Side-chain substitutions in a minibinder against a DUF5659 protein

The target was a DUF5659 domain-containing protein from unclassified Candidatus Dependentiae.

Target sequence: MYSKYYTAKSLKSMTWFIFGVFRNEENVAFGRTLDKNESLLEFFVSPNYEAHFLKVANYLSQKGYLFELKEKVNRLK

Starting binder: GEEIIAEFFDLFLEFAREQKGLDTDKINKDELRREFVEEAKKNDSEGYPEVFYRAFQKIISEARAEQG

A model of the two together, with the target as the first chain:
């Protein structure tokens, strides 16, 4: 199965909420902190659920909790 | 703090209502909030990630049970 890969930044105080939301979305995405000092997050997204991932991510962006969401090539060290 | 914990509980309720279409008015929110705050106070040493996940799962489960 192919993985889609995204990065984003978050308000540091909201990281637990963001991951809690995605953890409870069934099989949509897996997220973790890439860089704690920059509040940089990475998301591994199921291609079949990418539209749902973007819907949730856009909700979080509209609330101001998530920003600079970017799709990237999954070649980070 | 206790206020930050209650705030995250309210944010999870909002998400359940707005994004999952669940009727959160039928669950005992005040009782769940108190339970969540008390559990978070008991497990403060490593932050609250597991407590937050359990609270959100319980909100979803109870709201779905009330909807059938």
């Amino acid at each position: 199965m192919y993985s889609k890969y995204y990065t984003a930044k978050s308000l540091k105080s909201m990281t637990w909420f963001i991951f809690g939301v995605f953890r409870n979305e069934e099989n949509v995405a897996f997220g973790r902190t890439l860089d704690k000092n920059e509040s940089l997050l990475e998301f591994f997204v199921s291609p079949n659920y990418e539209a749902h991932f973007l819907k949730v991510a856009n909700y979080l962006s509209q609330k101001g909790y998530l920003f600079e969401l970017k799709e990237k090539v999954n070649r980070l060290k | 703090g206790e206020e930050i914990i209650a705030e995250f509980f309210d944010l999870f309720l909002e998400f359940a209502r707005e994004q999952k279409g669940l009727d959160t008015d039928k669950i005992n929110k005040d009782e769940l909030r108190r339970e969540f705050v008390e559990e978070a106070k008991k497990n403060d040493s490593e932050g609250y990630p597991e407590v937050f996940y359990r609270a959100f799962q319980k909100i979803i489960s109870e709201a779905r049970a009330e909807q059938g």

All structures and binding effects described here were computed, and none has been tested by experiment.

The first variant, E14→A/F15→V/Q19→D, altered the binder's helix 1, where E14 formed a salt bridge with target K63, F15 lay against target V21, V56 and Y59, and Q19 touched Y59. It came out behind the starting design in the prediction, with no reliable binding pose. Losing a charge pair while shrinking a hydrophobic side chain may have removed too much support.

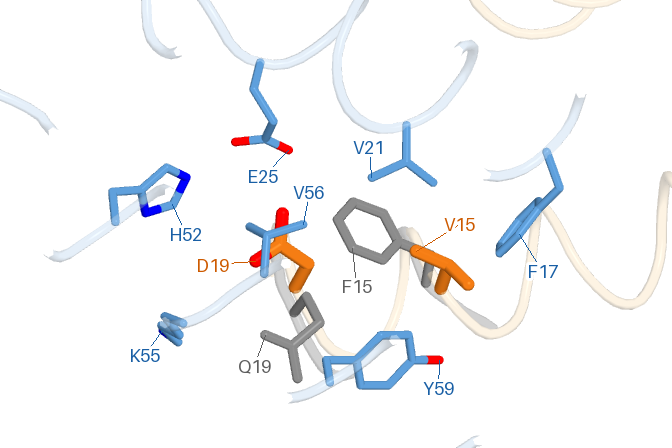
F15→V/Q19→D overlaid on the starting pose near target V21, V56 and Y59, with old side chains gray, new ones orange and target residues blue. Each close-up shows one of several predicted models, with close polar atoms joined by dashes; some don't hold up in repeat predictions, and the text doesn't count them.

F15→L/E50→D/F56→A reached into helix 3 as well, where E50 paired with target R23 and F56 covered target G20, V21 and N24. This variant also fell behind in the prediction and could not be placed confidently. All three side chains became smaller, plausibly loosening both helices.

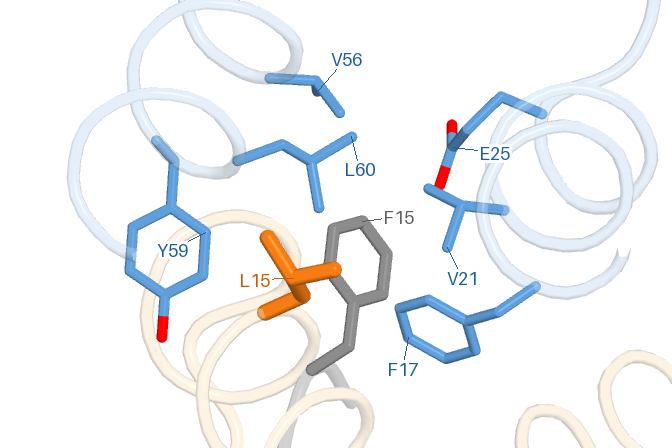
F15→L beside target V21, V56 and Y59.

In L11→I/F12→E/Q19→N, the first two original residues rested on target F17 and the third on target Y59. The prediction put the variant behind, without a dependable pose. A carboxylate at position 12 was probably a poor neighbor for an aromatic ring.

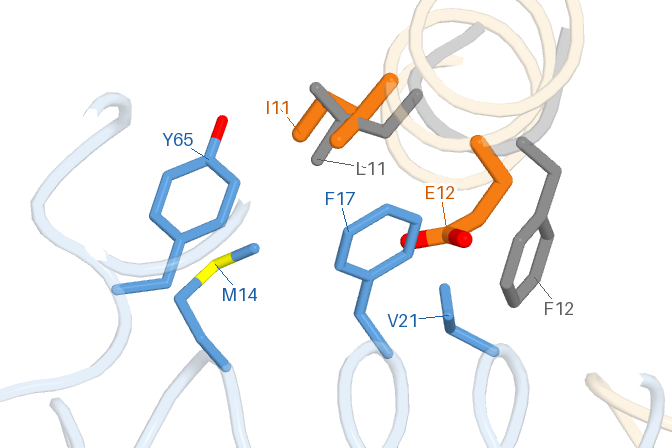
L11→I/F12→E overlaid on the starting pose near target F17 and V21.

F8→E/E14→Y/F15→Y replaced the binder's contact with target M14, its bridge to K63 and its ring against V21, V56 and Y59. It came out behind in the prediction, and its placement was uncertain. Putting a charge beside methionine while removing one beside lysine may have been costly.

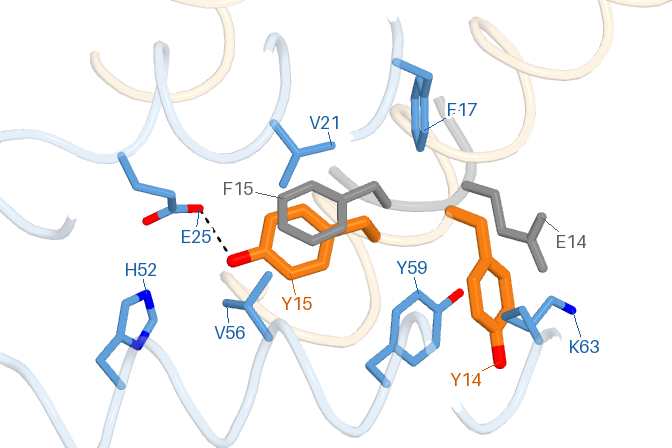
F15→Y/E14→Y near target V21, Y59 and K63.

L11→F/E50→G/R64→I changed residues touching target F17 and R23, along with R64, which had no lasting target contact. Again the variant was behind in the prediction, with no trustworthy pose. Crowding at position 11, loss of the salt bridge and a helix-weakening glycine were all possible causes.

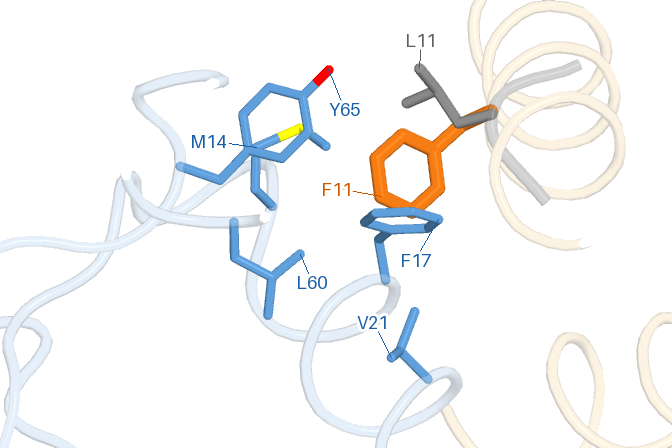
L11→F overlaid on the starting pose near target F17 and Y65.

F8→Y/F15→V/Q19→Y revisited the helix 1 residues facing target M14 and the patch around target Y59. It came out about level in the prediction and was not kept. Y8 hydrogen-bonded to the backbone of target S13, V15 touched target F17, V21 and Y59, and Y19 reached target K55 and V56 while hydrogen-bonding to H52. These additions may have offset the smaller residue at 15.

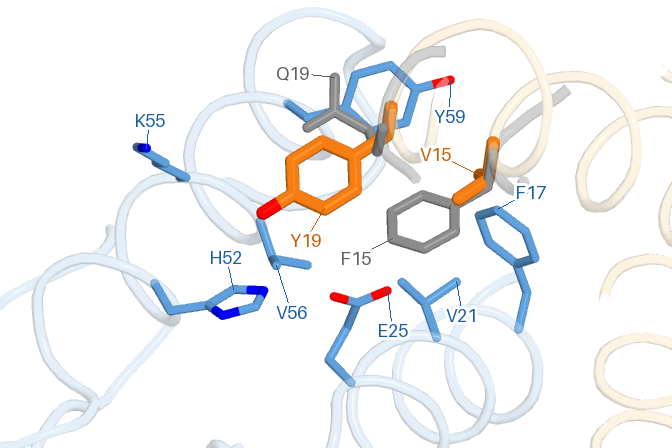
F15→V/Q19→Y among target V21, H52, K55, V56 and Y59.

L11→M/F15→Q/Y53→M altered the contacts with target F17, V21/V56/Y59 and R23, respectively. The prediction placed it behind and yielded no convincing pose. Glutamine's polar amide may have suited the largely nonpolar patch poorly.

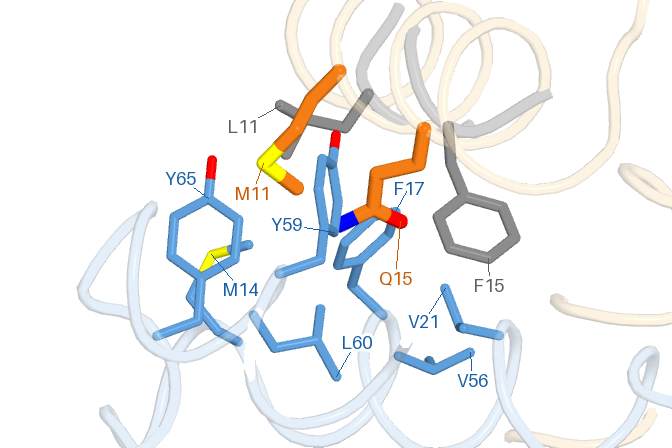
F15→Q/L11→M overlaid on the starting pose near target F17, V21 and Y59.

L11→A/Q19→M/Y53→S changed the residues lying against target F17, Y59 and R23. This variant came out ahead in the prediction and became the working design. A11 and S53 kept their partners despite being smaller, and M19 spread across target K55, V56 and Y59. Binder F8 also gained contact with target S13 and F17, and F12 with target G20. Reduced bulk may have let the helices settle closer, although no substitution could be credited alone.

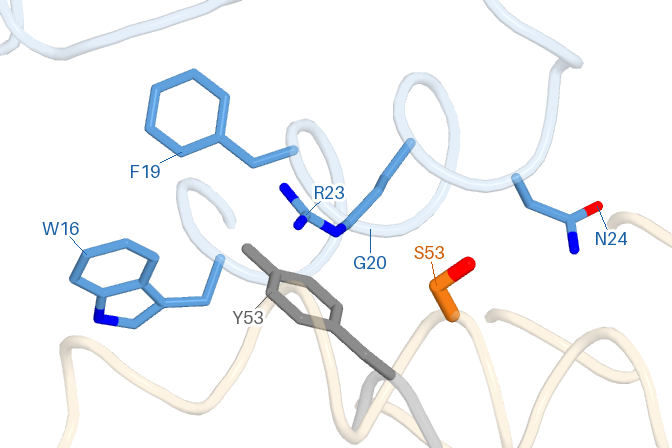
Y53→S beside target G20, R23 and N24.

Next came A11→S/F15→Y/F56→H, at sites touching target F17, V21/V56/Y59 and N24. The prediction had it level with the working design, which stayed unchanged. Y15 formed a hydrogen bond to target E25, but binder E50 lost its bridge to R23 and binder S45 left W16. Gains and losses perhaps canceled.

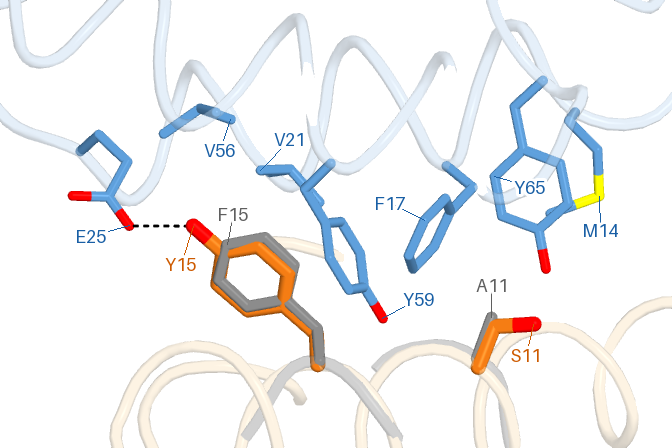
F15→Y/A11→S near target F17, V21, E25 and Y59.

E18→Y/F52→A/I60→A replaced a glutamate that hydrogen-bonded to target Y59 and paired with K63, a ring on target W16, and a residue grazing target N24. It came out behind in the prediction. Y18 still touched Y59 but made neither polar interaction, and neither alanine held a steady contact. The lost acid and ring were the likely costs.

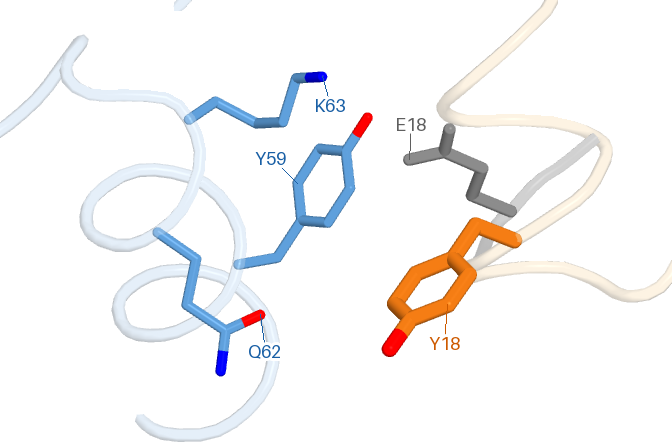
E18→Y beside target Y59, Q62 and K63.

F12→M alone replaced a ring contacting target F17, G20 and V21. The variant was about even in the prediction and was set aside. Of those partners M12 retained only F17, which binder F52 now also touched. Position 12 apparently did not require an aromatic residue.

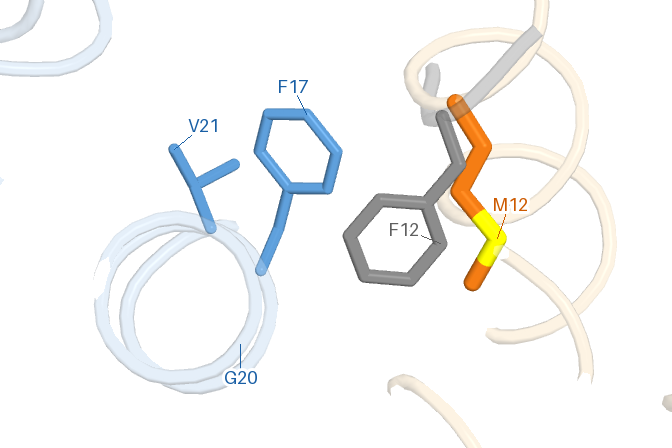
F12→M near target F17, G20 and V21.

F15→Y/E18→D/N43→V combined changes at the ring on target V21, V56 and Y59, the acid engaging target Y59 and K63, and a loop residue without stable target contact. Coming out ahead in the prediction, it became the working design. Y15 preserved the ring's packing and added a hydrogen bond to target E25, while D18 kept glutamate's interactions. The new bond may have helped, but earlier Y15 variants had not advanced, so its value seemed to depend on the accompanying changes.

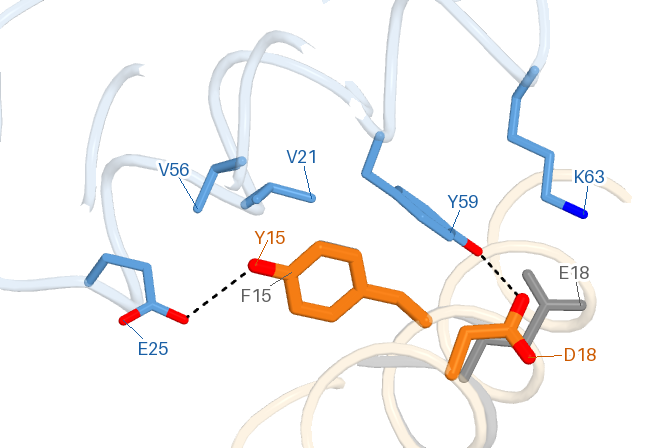
F15→Y/E18→D near target V21, E25, Y59 and K63.

Y15→I/P49→D/E50→Y replaced that tyrosine, a proline brushing target R23, and the glutamate paired with R23. It came out far behind in the prediction, with no reliable pose. Removing the bonding partners of both target E25 and R23 probably weakened the hold of both helices.

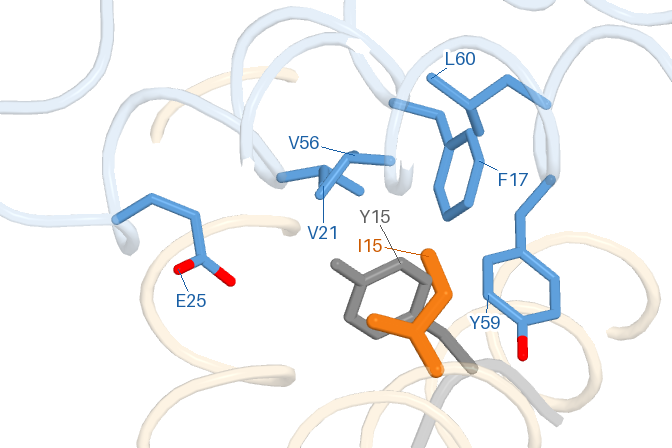
Y15→I among target V21, E25, V56 and Y59.

D18→K/S45→A/F52→R altered the acid beside target Y59 and K63 and two helix 3 residues on target W16. The prediction left it behind. K18 still lay on Y59 but lost the hydrogen bond and salt bridge, and may have repelled K63. R52 stayed on W16, whereas binder A45 and Y48 lost contact with it.

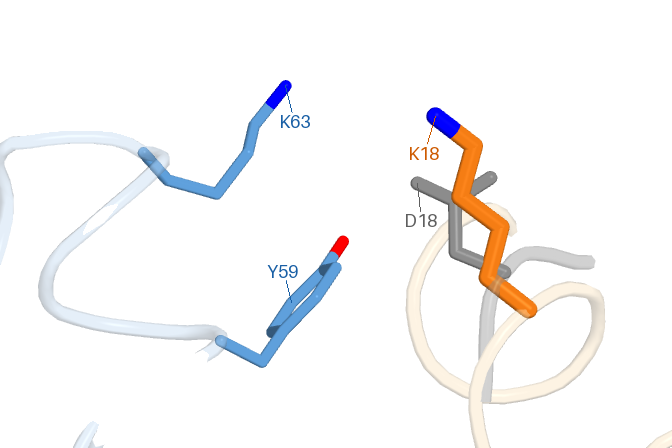
D18→K beside target Y59 and K63.

F12→M/S45→E/I60→K changed residues against target F17/G20/V21, on W16 and at the edge of N24. It drew level in the prediction and was not adopted. E45 kept W16 and paired with target K36, but M12 held only F17, K60 made no steady contact, and binder S53 left R23. An added salt bridge evidently did not guarantee a net gain.

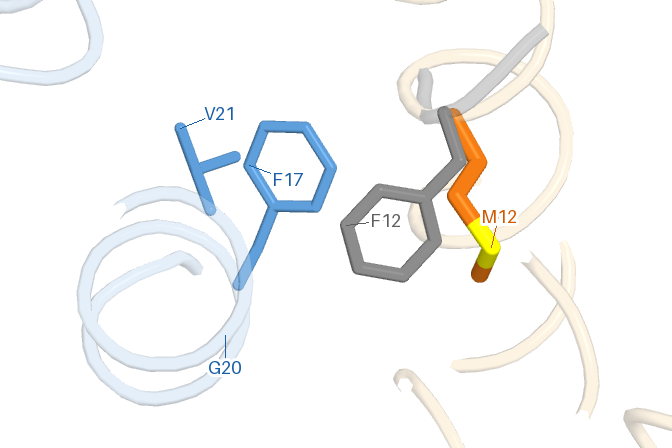
F12→M against target F17, G20 and V21.

A11→P/K20→N/F52→Y replaced the alanine on target F17, the lysine paired with target E25 and the ring on target W16. This combination came out behind in the prediction. P11 still touched F17, but N20 and Y52 had no persistent target contacts, suggesting that the cost lay with those two.

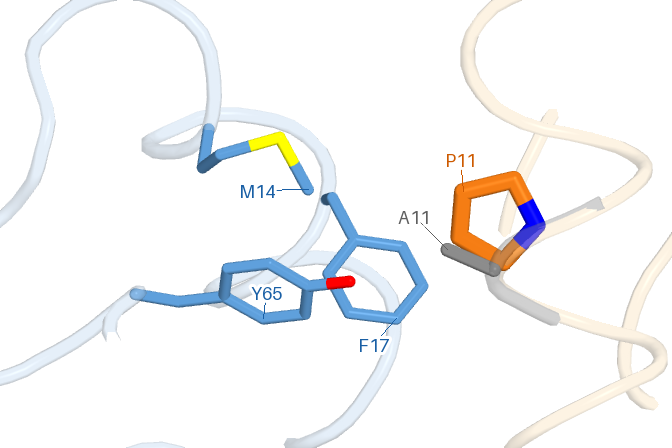
A11→P near target M14, F17 and Y65.

F56→L changed only the helix 3 residue resting on target V21 and N24. It came out ahead in the prediction and was carried into the working design. L56 kept both contacts, while binder S53 formed hydrogen bonds with N24 and binder F52 reached target F17, though some helix 1 contacts lapsed. The smaller hydrophobic side chain probably allowed helix 3 to seat better.

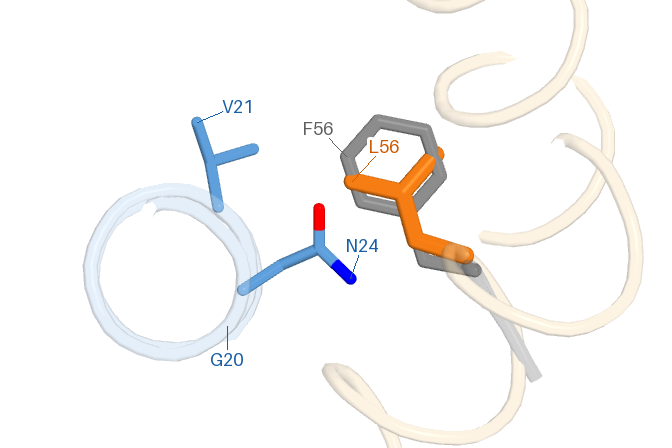
F56→L beside target G20, V21 and N24.

A11→P was then tried by itself at the contact with target F17. The prediction showed it roughly level, and alanine was retained. P11 maintained the contact. Its tolerance here supported the inference that K20→N, F52→Y or both had caused the earlier setback.

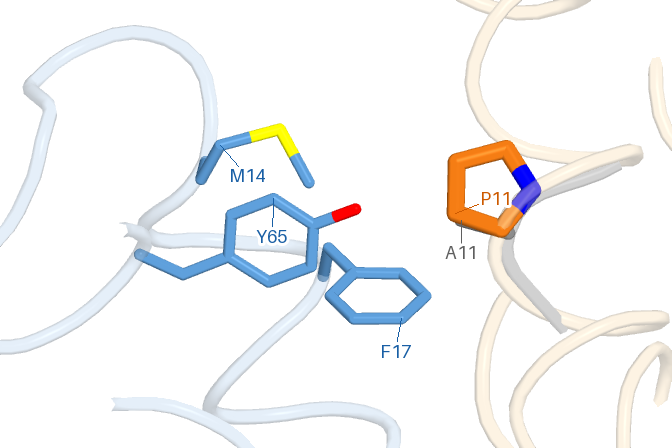
A11→P among target M14, F17 and Y65.

F8→I/F12→M/R54→D replaced rings on target S13/M14/F17 and F17/V21, plus a helix 3 arginine with no steady target contact. The variant came out ahead in the prediction and became the working design. I8 held M14 and F17, M12 held F17, and binder A11 and S53 gained target Y65 and G20, respectively. Since F12→M alone had been neutral in an earlier design, the gain may have involved I8 or an indirect effect of D54, but the contacts did not settle this.

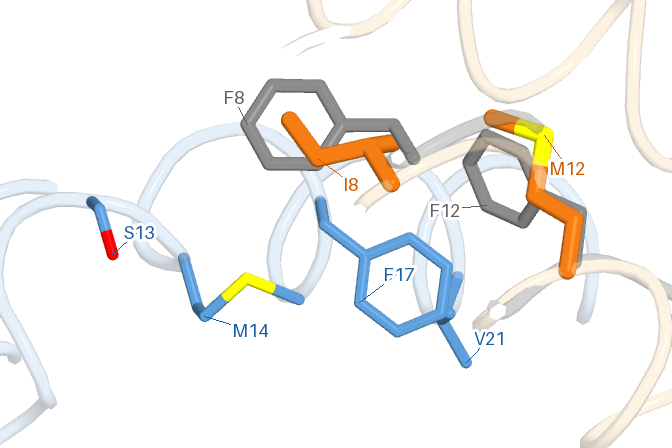
F8→I/F12→M near target S13, M14, F17 and V21.

This was the best design overall, far ahead of the start in the prediction and with a confidently modeled interface. It carried F8→I/L11→A/F12→M/F15→Y/E18→D/Q19→M/N43→V/Y53→S/R54→D/F56→L.

Final binder: GEEIIAEIFDAMLEYARDMKGLDTDKINKDELRREFVEEAKKVDSEGYPEVFSDALQKIISEARAEQG

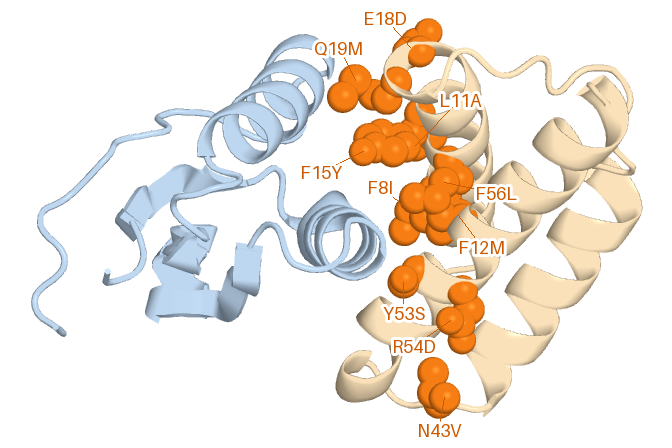
The final complex, with the target pale blue, the binder pale orange and side chains that differ from the start shown as orange spheres.

The predictions favored a binder that covered the target's exposed hydrophobic residues without excess bulk. Around target M14 and F17, this meant nonpolar side chains at binder positions 8 and 12 and a small one at 11. Around target V21, V56 and Y59, it meant tyrosine at 15, which also reached E25, and methionine at 19. On helix 3, the preferred set was phenylalanine at 52 against target W16, and serine at 53 and leucine at 56 beside target N24. Complementary charges bordered this core, with acids at binder positions 14 and 18 near target K63 and Y59, glutamate at 50 near R23, and lysine at 20 opposite E25.

The predictions disfavored variants that put acids at 8, 12 or 19, placed other large residues at 11, replaced F52, or gave up those bordering charges. Most such changes were made in combination, so their individual costs remained uncertain.